The target was the UPF0178 protein Sbal_1771 from Shewanella baltica: MSDYKIWVDADACPNPIKEILFRAAERKALPLVLVANQMIRVPPSPYINQIRVGAGFDVADQYIVDHVEPTHLVITADIPLAALIIEKGALALNPRGELYTVDNIKQKLTMRDFMEDLRGSGVHTGGPDSFSQADKQAFANSLDKWLVRV

The starting design was a minibinder of 67 residues: PSKKEQKEEIIRTQDEWEAATKKALYKYYKKHLKGKEGGLEMYNLMYAEITQMYKDRKESKLAAVDQ

In silico complex, binder last:
């Protein structure tokens, strides 16, 4: 039997994305765990929990990796964390709606490395756009696709 | 500036950055990917991702001008 659960790398998760996740957890009776090194406002719910981890580099990331199982989904913008999640057989979803999988994670890591090197060299690539309503909708759509299996 | 002028500047700027990024990608390909198993396929995937990234940025910024 497979237990479905969503983990959130919550220190950098946009508030509109958290709100979508809160509603989905209630609608699907689905465990949602927010992991951060600081307190997060969460609604009272038997499905919604937060784990506050100690201060330190990568402590929240390590907690998620240690507890994730193949039926779980992890919400994160951190591509190196997403790669570790994929290695554990699970899935990772970016707050802008991009799903990371075994099929695309190598490309995403390579692109990240390329863009970091490029920015370090002084080439103007433009900054990322502000988090938008289109990003919120794309996230909701991708989450809904995953939720079909729950 | 007028909405037309704002849109023209968005397109110009994004096209310039896209071109610079793709030029840098070709240099990256020659240095790190060329001649390696799967290297050309990776280059093509990255090229397509850059194309889509700047297309999405333009669409988002152009829509914002109309609001």
């Amino acid at each position: 039997m497979s237990d479905y659960k969503i983990w959130v790398d919550a220190d950098a998760c946009p508030n509109p994305i958290k709100e979508i996740l809160f509603r989905a957890a209630e609608r699907k009776a689905l465990p949602l765990v927010l992991v951060a090194n600081q307190m997060i406002r969460v609604p009272p719910s038997p499905y919604i929990n937060q784990i506050r981890v100690g201060a330190g580099f990568d402590v929240a990331d390590q907690y998620i990796v240690d507890h994730v199982e193949p039926t779980h989904l992890v919400i994160t913008a951190d591509i190196p964390l997403a790669a570790l999640i994929i290695e554990k057989g699970a899935l990772a979803l970016n707050p802008r709606g991009e799903l990371y999988t075994v099929d695309n994670i190598k490309q995403k890591l390579t692109m990240r490395d390329f863009m970091e090197d490029l920015r370090g060299s002084g080439v103007h690539t433009g900054g990322p756009d502000s988090f938008s309503q289109a990003d919120k909708q794309a996230f909701a759509n991708s989450l809904d696709k995953w939720l079909v299996r729950v | 500036p007028s909405k037309k002028e704002q849109k023209e500047e968005i397109i110009r700027t994004q096209d310039e950055w896209e071109a610079a990024t793709k030029k840098a990608l070709y240099k990256y390909y020659k240095k790190h990917l060329k001649g390696k198993e799967g290297g050309l396929e990776m280059y093509n995937l990255m090229y397509a991702e850059i194309t889509q990234m700047y297309k999405d940025r333009k669409e988002s910024k152009l829509a914002a001008v109309d609001q």

The site centered on a helical stretch of the target, where nonpolar M111, F114 and L118 lay beside polar Q107 and K108, and continued along a loop from V123 to D129. The binder's first helix covered F114 and L118 and met the loop through W17, while its second ran from M42, beside target K106, to K61, beside target D129. Throughout, residues numbered 96 or higher belong to the target and the others to the binder. All structures and effects on binding described here were computed, and none was measured in an experiment. Each design was compared with the best so far, called the baseline, which was initially the starting design.

The first design combined T21Y and E49R. In the baseline, T21 touched target F114 and L118, while E49 formed a hydrogen bond with Q107, made a salt bridge with K108 and lay against M111. The design came out far behind in the prediction. Y21 reached M115 and T125 but left F114, and R49 paired with E98 while sitting close to positively charged K108. Charge repulsion and the bulk of the new ring may both have disturbed the fit.

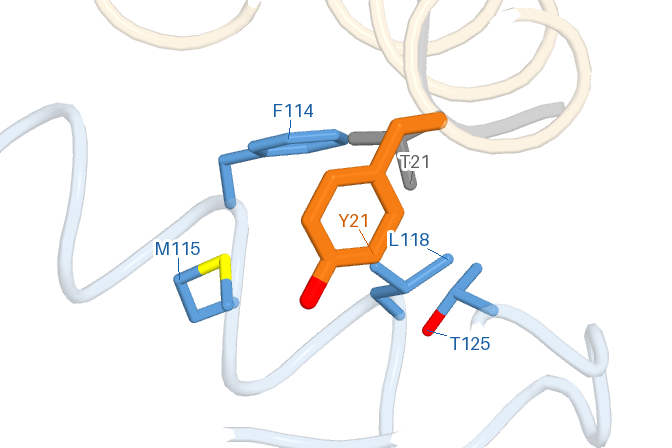
T21Y beside target F114, M115, L118 and T125, with the old side chain in gray, the new one in orange and target residues in blue. Here and below, any dashes link polar atoms that lie close in one sampled model; the text follows the consensus of the predictions, so the two can differ.

A24D and I50Q placed polar groups where A24 had touched target F114 and L118 and I50 had touched M111. The prediction put this pair far behind the baseline. Both new residues kept those neighbors, and D24 added a hydrogen bond to S121. Polar groups give up favorable interactions with water when they meet a nonpolar surface, a cost that the new bond probably could not repay.

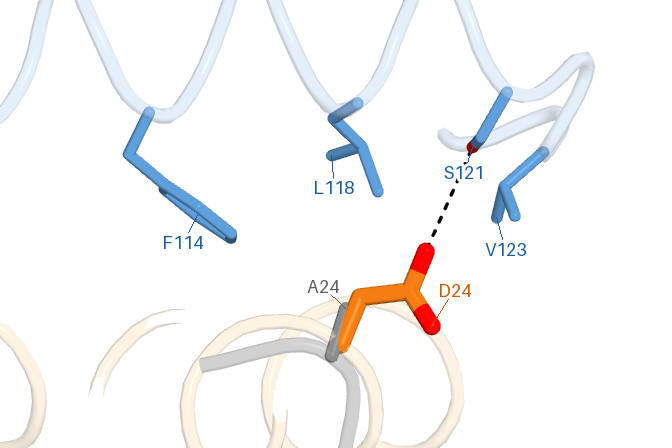
A24D with target F114, L118, S121 and V123.

L25V and Y28H shortened two side chains of the first helix that rested against target F114. This design fell behind in the prediction. V25 and H28 both still reached F114, so the contacts offered no clear explanation, although smaller side chains may have covered its ring less completely.

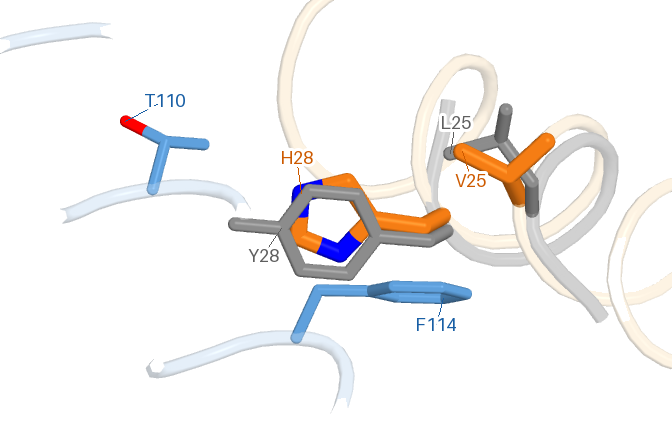
Y28H and L25V near target T110 and F114.

E49K and R57K introduced lysines into the second helix, where E49 had engaged target Q107, K108 and M111 and R57 had hydrogen-bonded to the T125 backbone. The result was predicted to trail the baseline. K57 found new partners in the G127 backbone and D129, but K49 lost the glutamate's interactions and set a positive charge near K108. The losses at position 49 plausibly outweighed any gain along the loop.

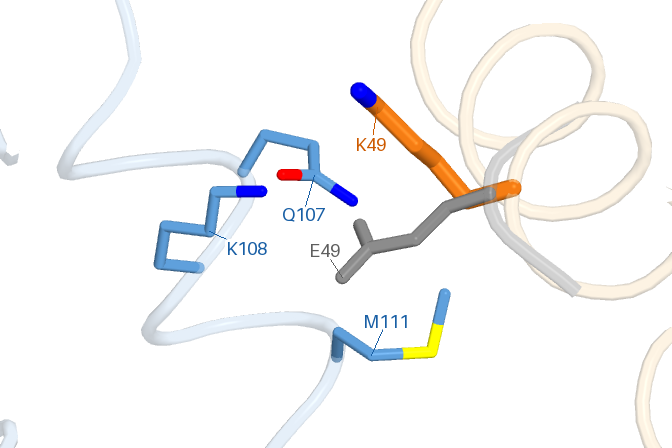
E49K beside target Q107, K108 and M111.

A24I enlarged the alanine facing target F114 and L118, and E49I removed the charged partner of Q107 and K108. Together they came out behind in the prediction. I24 extended to V123, whereas I49 retained only M111, and K61 lost its salt bridge to D129. Extra nonpolar contact apparently did not make up for the missing polar bonds.

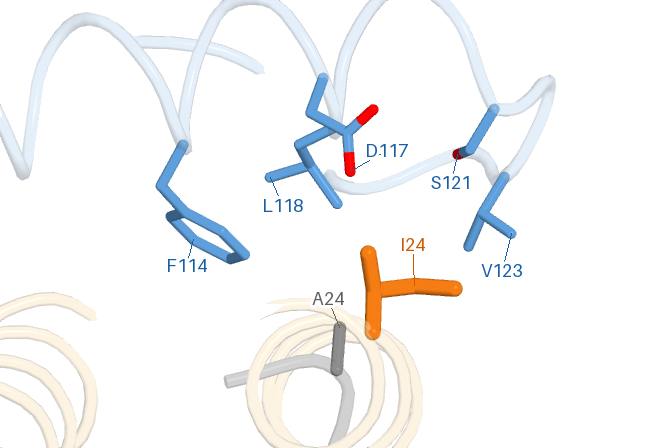
A24I among target F114, D117, L118, S121 and V123.

L25A trimmed a side chain touching target F114, while E49M replaced the glutamate bonded to Q107 and K108. In the prediction, the design landed far behind. A25 still touched F114, and M49 lay along Q107, K108 and M111 without the former hydrogen bond or salt bridge; M46 also lost contact with T110. Methionine seemed to fill the space without supplying the chemistry, though the smaller residue at 25 may have shared the blame.

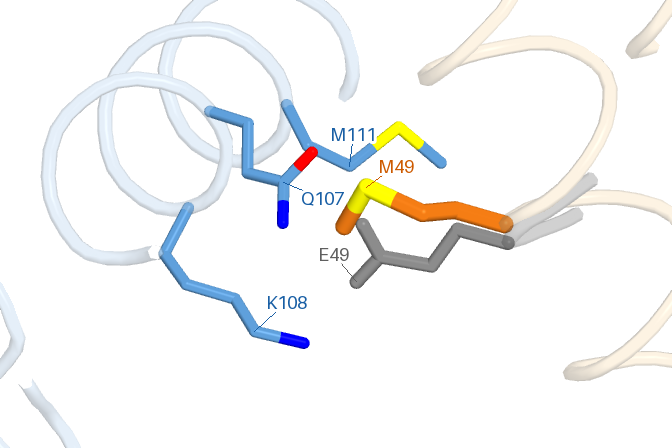
E49M with target Q107, K108 and M111.

W17Y and S60R came next. W17 had lain against target H124, T125 and G126, and S60 had only grazed D129. This design came out ahead in the prediction. Y17 preserved the loop contacts with a smaller ring, and R60 reached D135 to form a salt bridge, despite the nearby positive charge of R96. The added charge pair was a likely source of the gain, but neither substitution was tested alone. Both were carried forward into the new baseline.

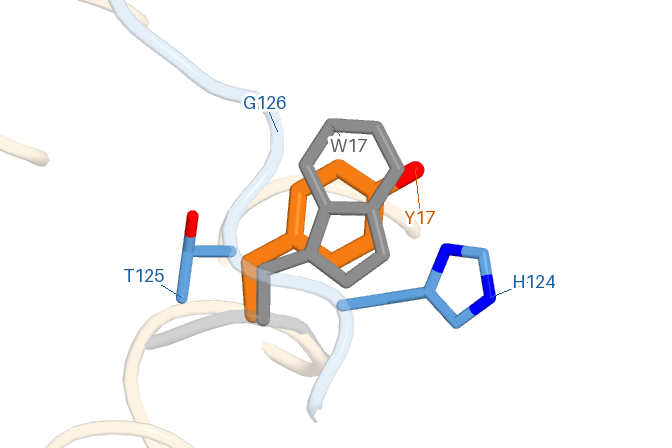
W17Y against target H124, T125 and G126.

M46F changed a methionine nestled among target T110, M111 and F114, and Y54L changed a tyrosine hydrogen-bonded to the T125 backbone. The pair finished far behind the new baseline in the prediction. The binder could not be placed reliably on the target, so its new contacts were unknown. A rigid ring might have fitted poorly where flexible methionine had sat, and a leucine side chain could not have supplied the hydrogen bond.

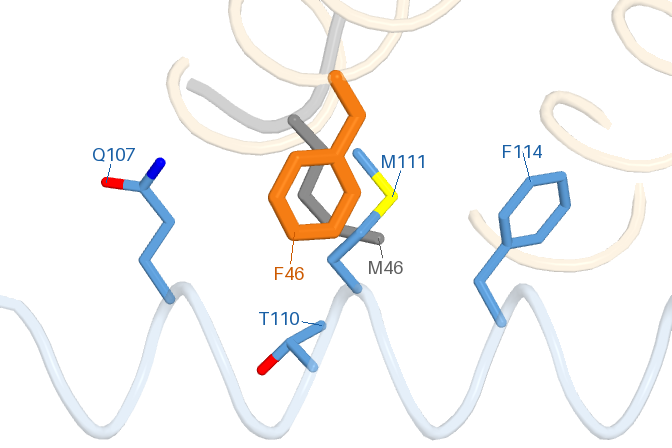
M46F with target Q107, T110, M111 and F114.

L25Y and R60H altered a leucine touching target F114 and the arginine paired with D135. The prediction left this design far behind. Y25 stayed against F114, and H60 touched D129 without bridging to D135. Elsewhere, M46 lost F114 and L45 lost Q107, suggesting that a shift in the central packing had compounded the loss of the salt bridge.

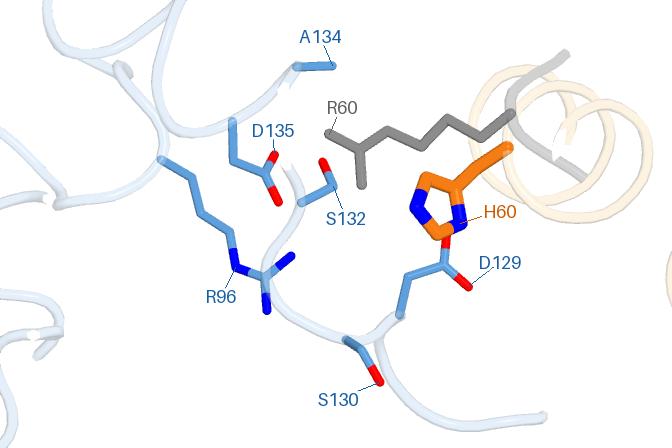
R60H near target R96, D129, S130, S132, A134 and D135.

E49R was then paired with Y54A, replacing both the partner of target Q107 and K108 and the tyrosine bonded to the T125 backbone. Predicted binding fell far behind that of the baseline. R49 kept M111 but faced K108 with a like charge, A54 made no lasting contact, and Y17 lost H124 and G126. The binder's hold had probably loosened on both helix and loop.

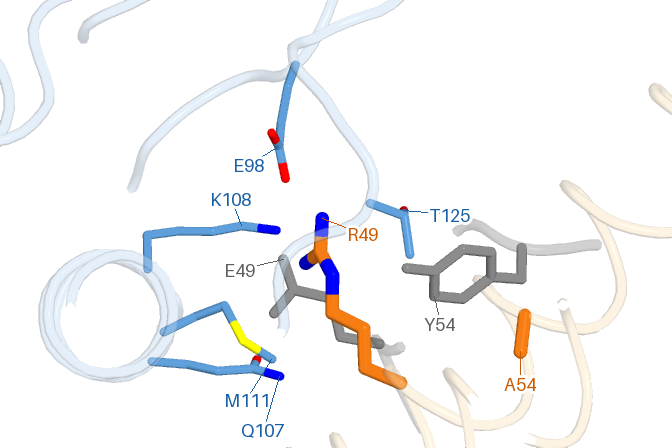
E49R and Y54A with target E98, Q107, K108, M111 and T125.

E49D shortened the acid engaging target Q107, K108 and M111, and R60S returned the partner of D135 to serine. This combination came out behind in the prediction. D49 kept the glutamate's favorable interactions, while S60 merely brushed D129. Loss of the D135 salt bridge was the simplest explanation, although a cost from the shorter acid could not be excluded.

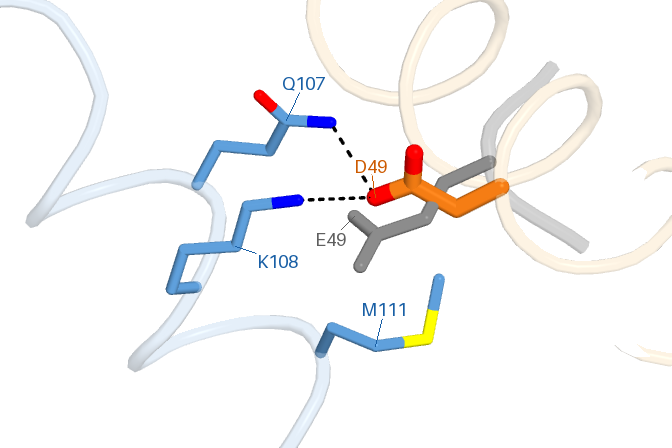
E49D beside target Q107, K108 and M111.

T21S removed a methyl group from a residue touching target F114 and L118, and K61R replaced a lysine that only skimmed D129 in this baseline. The baseline stayed ahead in the prediction. R61 gained a salt bridge to D129 and a hydrogen bond to the G127 backbone, but S21 made only glancing contacts. Even one methyl group on the nonpolar patch may have mattered more than new polar bonds at the edge.

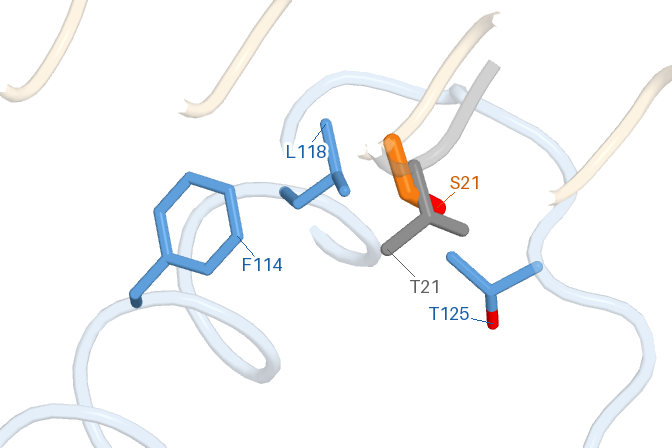
T21S near target F114, L118 and T125.

Another design joined E49D to R60F, again changing the residues that formed salt bridges with target K108 and D135. It ranked behind the baseline in the prediction. D49 maintained its bonds to Q107 and K108, and F60 rested against D129 and S132. An aromatic ring on this polar surface appeared to be no replacement for a charge pair, though the aspartate might also have contributed.

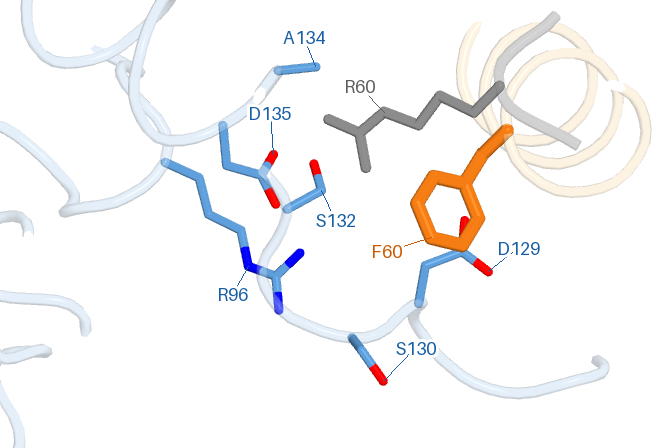
R60F among target R96, D129, S130, S132, A134 and D135.

M42L was combined with E49K. M42 had touched target K106, Q107 and T110, next to the bonds that E49 made with Q107 and K108. The design dropped far behind in the prediction. L42 no longer reached K106, K49 paired with E98 but lay near K108, and the distant bridge from R60 to D135 disappeared. As with arginine earlier, reaching E98 did not seem to compensate for reversing the charge at 49.

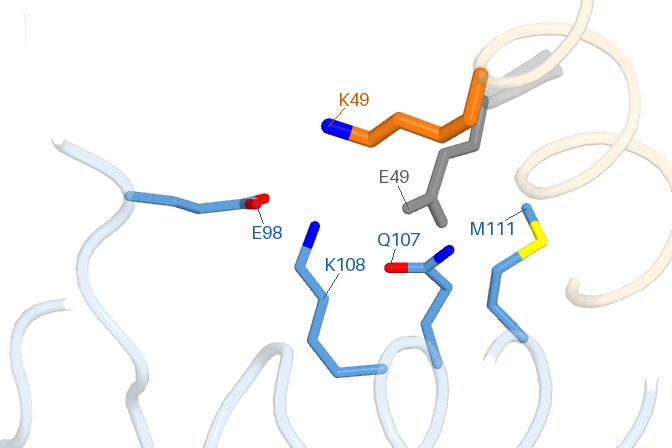
E49K with target E98, Q107, K108 and M111.

A20V enlarged an alanine at the fringe of target V123 and H124, while L25E put an acid in place of a leucine touching F114. The design came out about level in the prediction, and the baseline was retained. V20 only grazed V123, and E25 still contacted F114. Glutamate may have laid its methylene groups against the ring while leaving its charge in water, an option less available to the shorter aspartate tried at 24.

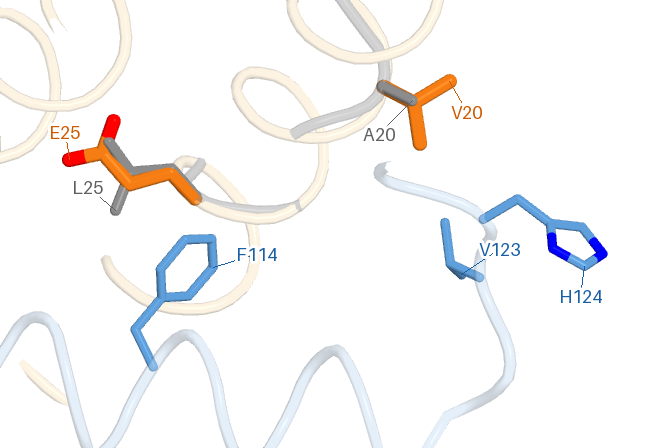
L25E and A20V near target F114, V123 and H124.

Y28V and I50T reduced two side chains on the target's helical face, where Y28 touched T110 and F114 in this baseline and I50 touched M111. The prediction placed the result far behind. V28 kept only F114, and T50 scarcely reached M111. Both substitutions thinned the cover over the center of the site, which probably accounted for the decline.

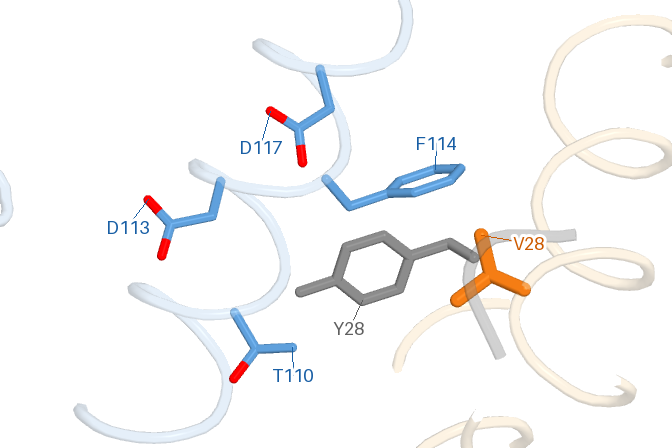
Y28V beside target T110, D113, F114 and D117.

L45F enlarged a leucine lying against target Q107, and R57L replaced an arginine hydrogen-bonded to the backbone at T125 and G127. These substitutions came out far behind in the prediction. F45 touched Q107 and K108, but E49 lost its hydrogen bond to Q107, and L57 touched D129 without bonding to the loop. The ring may have crowded the polar contacts at one end of the site while the leucine released the other.

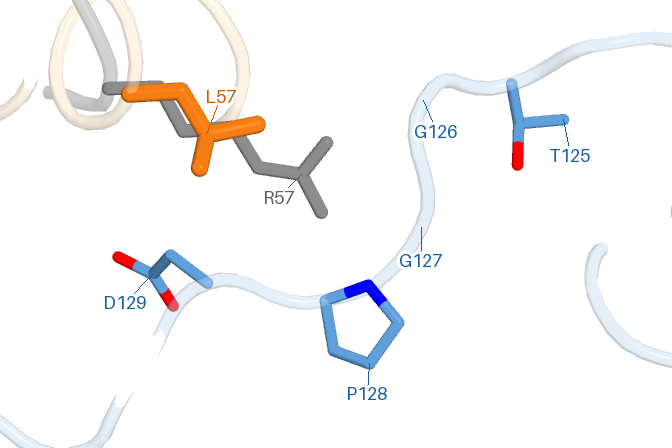
R57L along target T125, G126, G127, P128 and D129.

R57L was also tried with E49V, making nonpolar both the residue bonded to the target's loop backbone and the one bonded to Q107 and K108. This design trailed the baseline in the prediction. V49 retained only M111, and L57 made faint contact with the loop. Although I50 gained F114, the added packing presumably fell short of replacing the polar bonds.

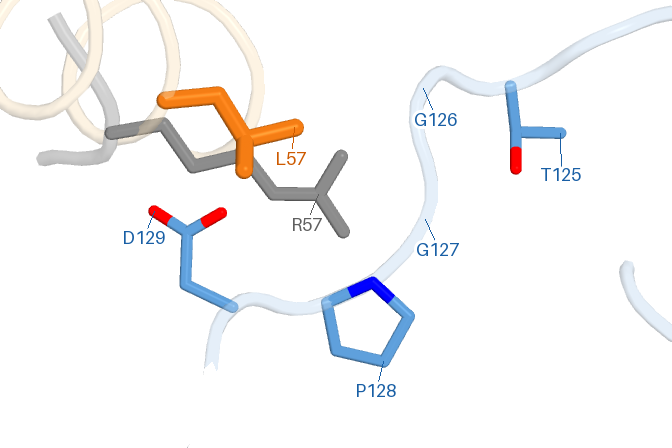
R57L beside the target loop from T125 to D129.

I11V and Y28W both changed the first helix. I11 had no persistent contact with the target, whereas Y28 touched T110 and F114. The prediction put this design ahead. V11 likewise made no lasting contact, but W28 spread across T110, D113, F114 and D117 and hydrogen-bonded to D117. A backbone hydrogen bond also appeared between L45 and Q107. Tryptophan's broad ring and NH donor probably explained the gain, although a contribution from V11 was not ruled out. Both substitutions were kept.

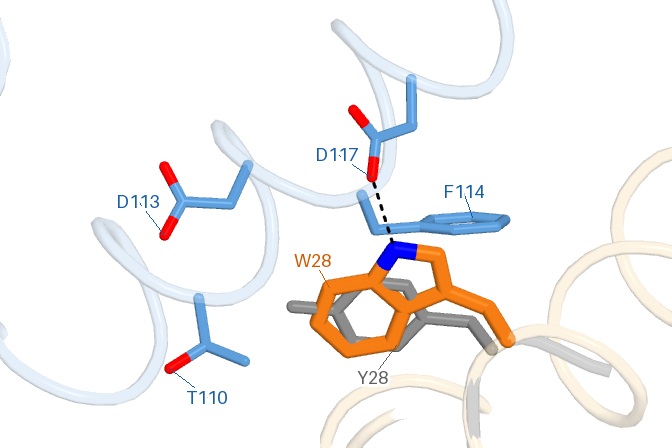
Y28W against target T110, D113, F114 and D117.

The best design overall carried I11V, W17Y, Y28W and S60R. It had a confidently modelled interface and came out far ahead of the starting design in the prediction: PSKKEQKEEIVRTQDEYEAATKKALYKWYKKHLKGKEGGLEMYNLMYAEITQMYKDRKERKLAAVDQ

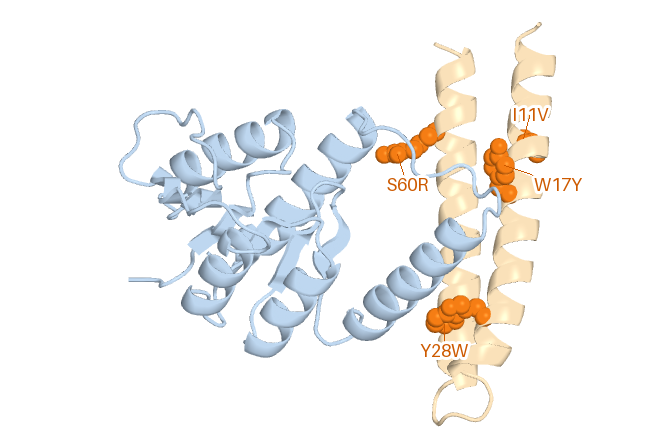
The final complex, with the target in pale blue, the binder in pale orange and side chains that differ from the start as orange spheres.

Taken together, the predictions favored a binder that closely covered target M111, F114 and L118, using compact T21 and A24, flexible M46 and nonpolar I50, with M42 and L45 continuing the surface toward Q107. At binder position 28, they favored a large aromatic side chain able to donate a hydrogen bond to D117. Around this center, the preferred design had an acid at 49 for Q107 and K108, an aromatic ring at 17 against the loop, the donors Y54 and R57 for the loop backbone, and positive residues at 60 and 61 for D135 and D129. Positions 20 and 25 tolerated at least one joint change.

Because substitutions came in pairs, these individual preferences remained inferences. The changes to avoid were a positive or uncharged residue at 49, smaller side chains at 21 or 28, polar ones at 24 or 50, new aromatic rings at 21, 25, 45 or 46, and replacements that gave up the hydrogen bonds to the loop backbone or the salt bridge to target D135.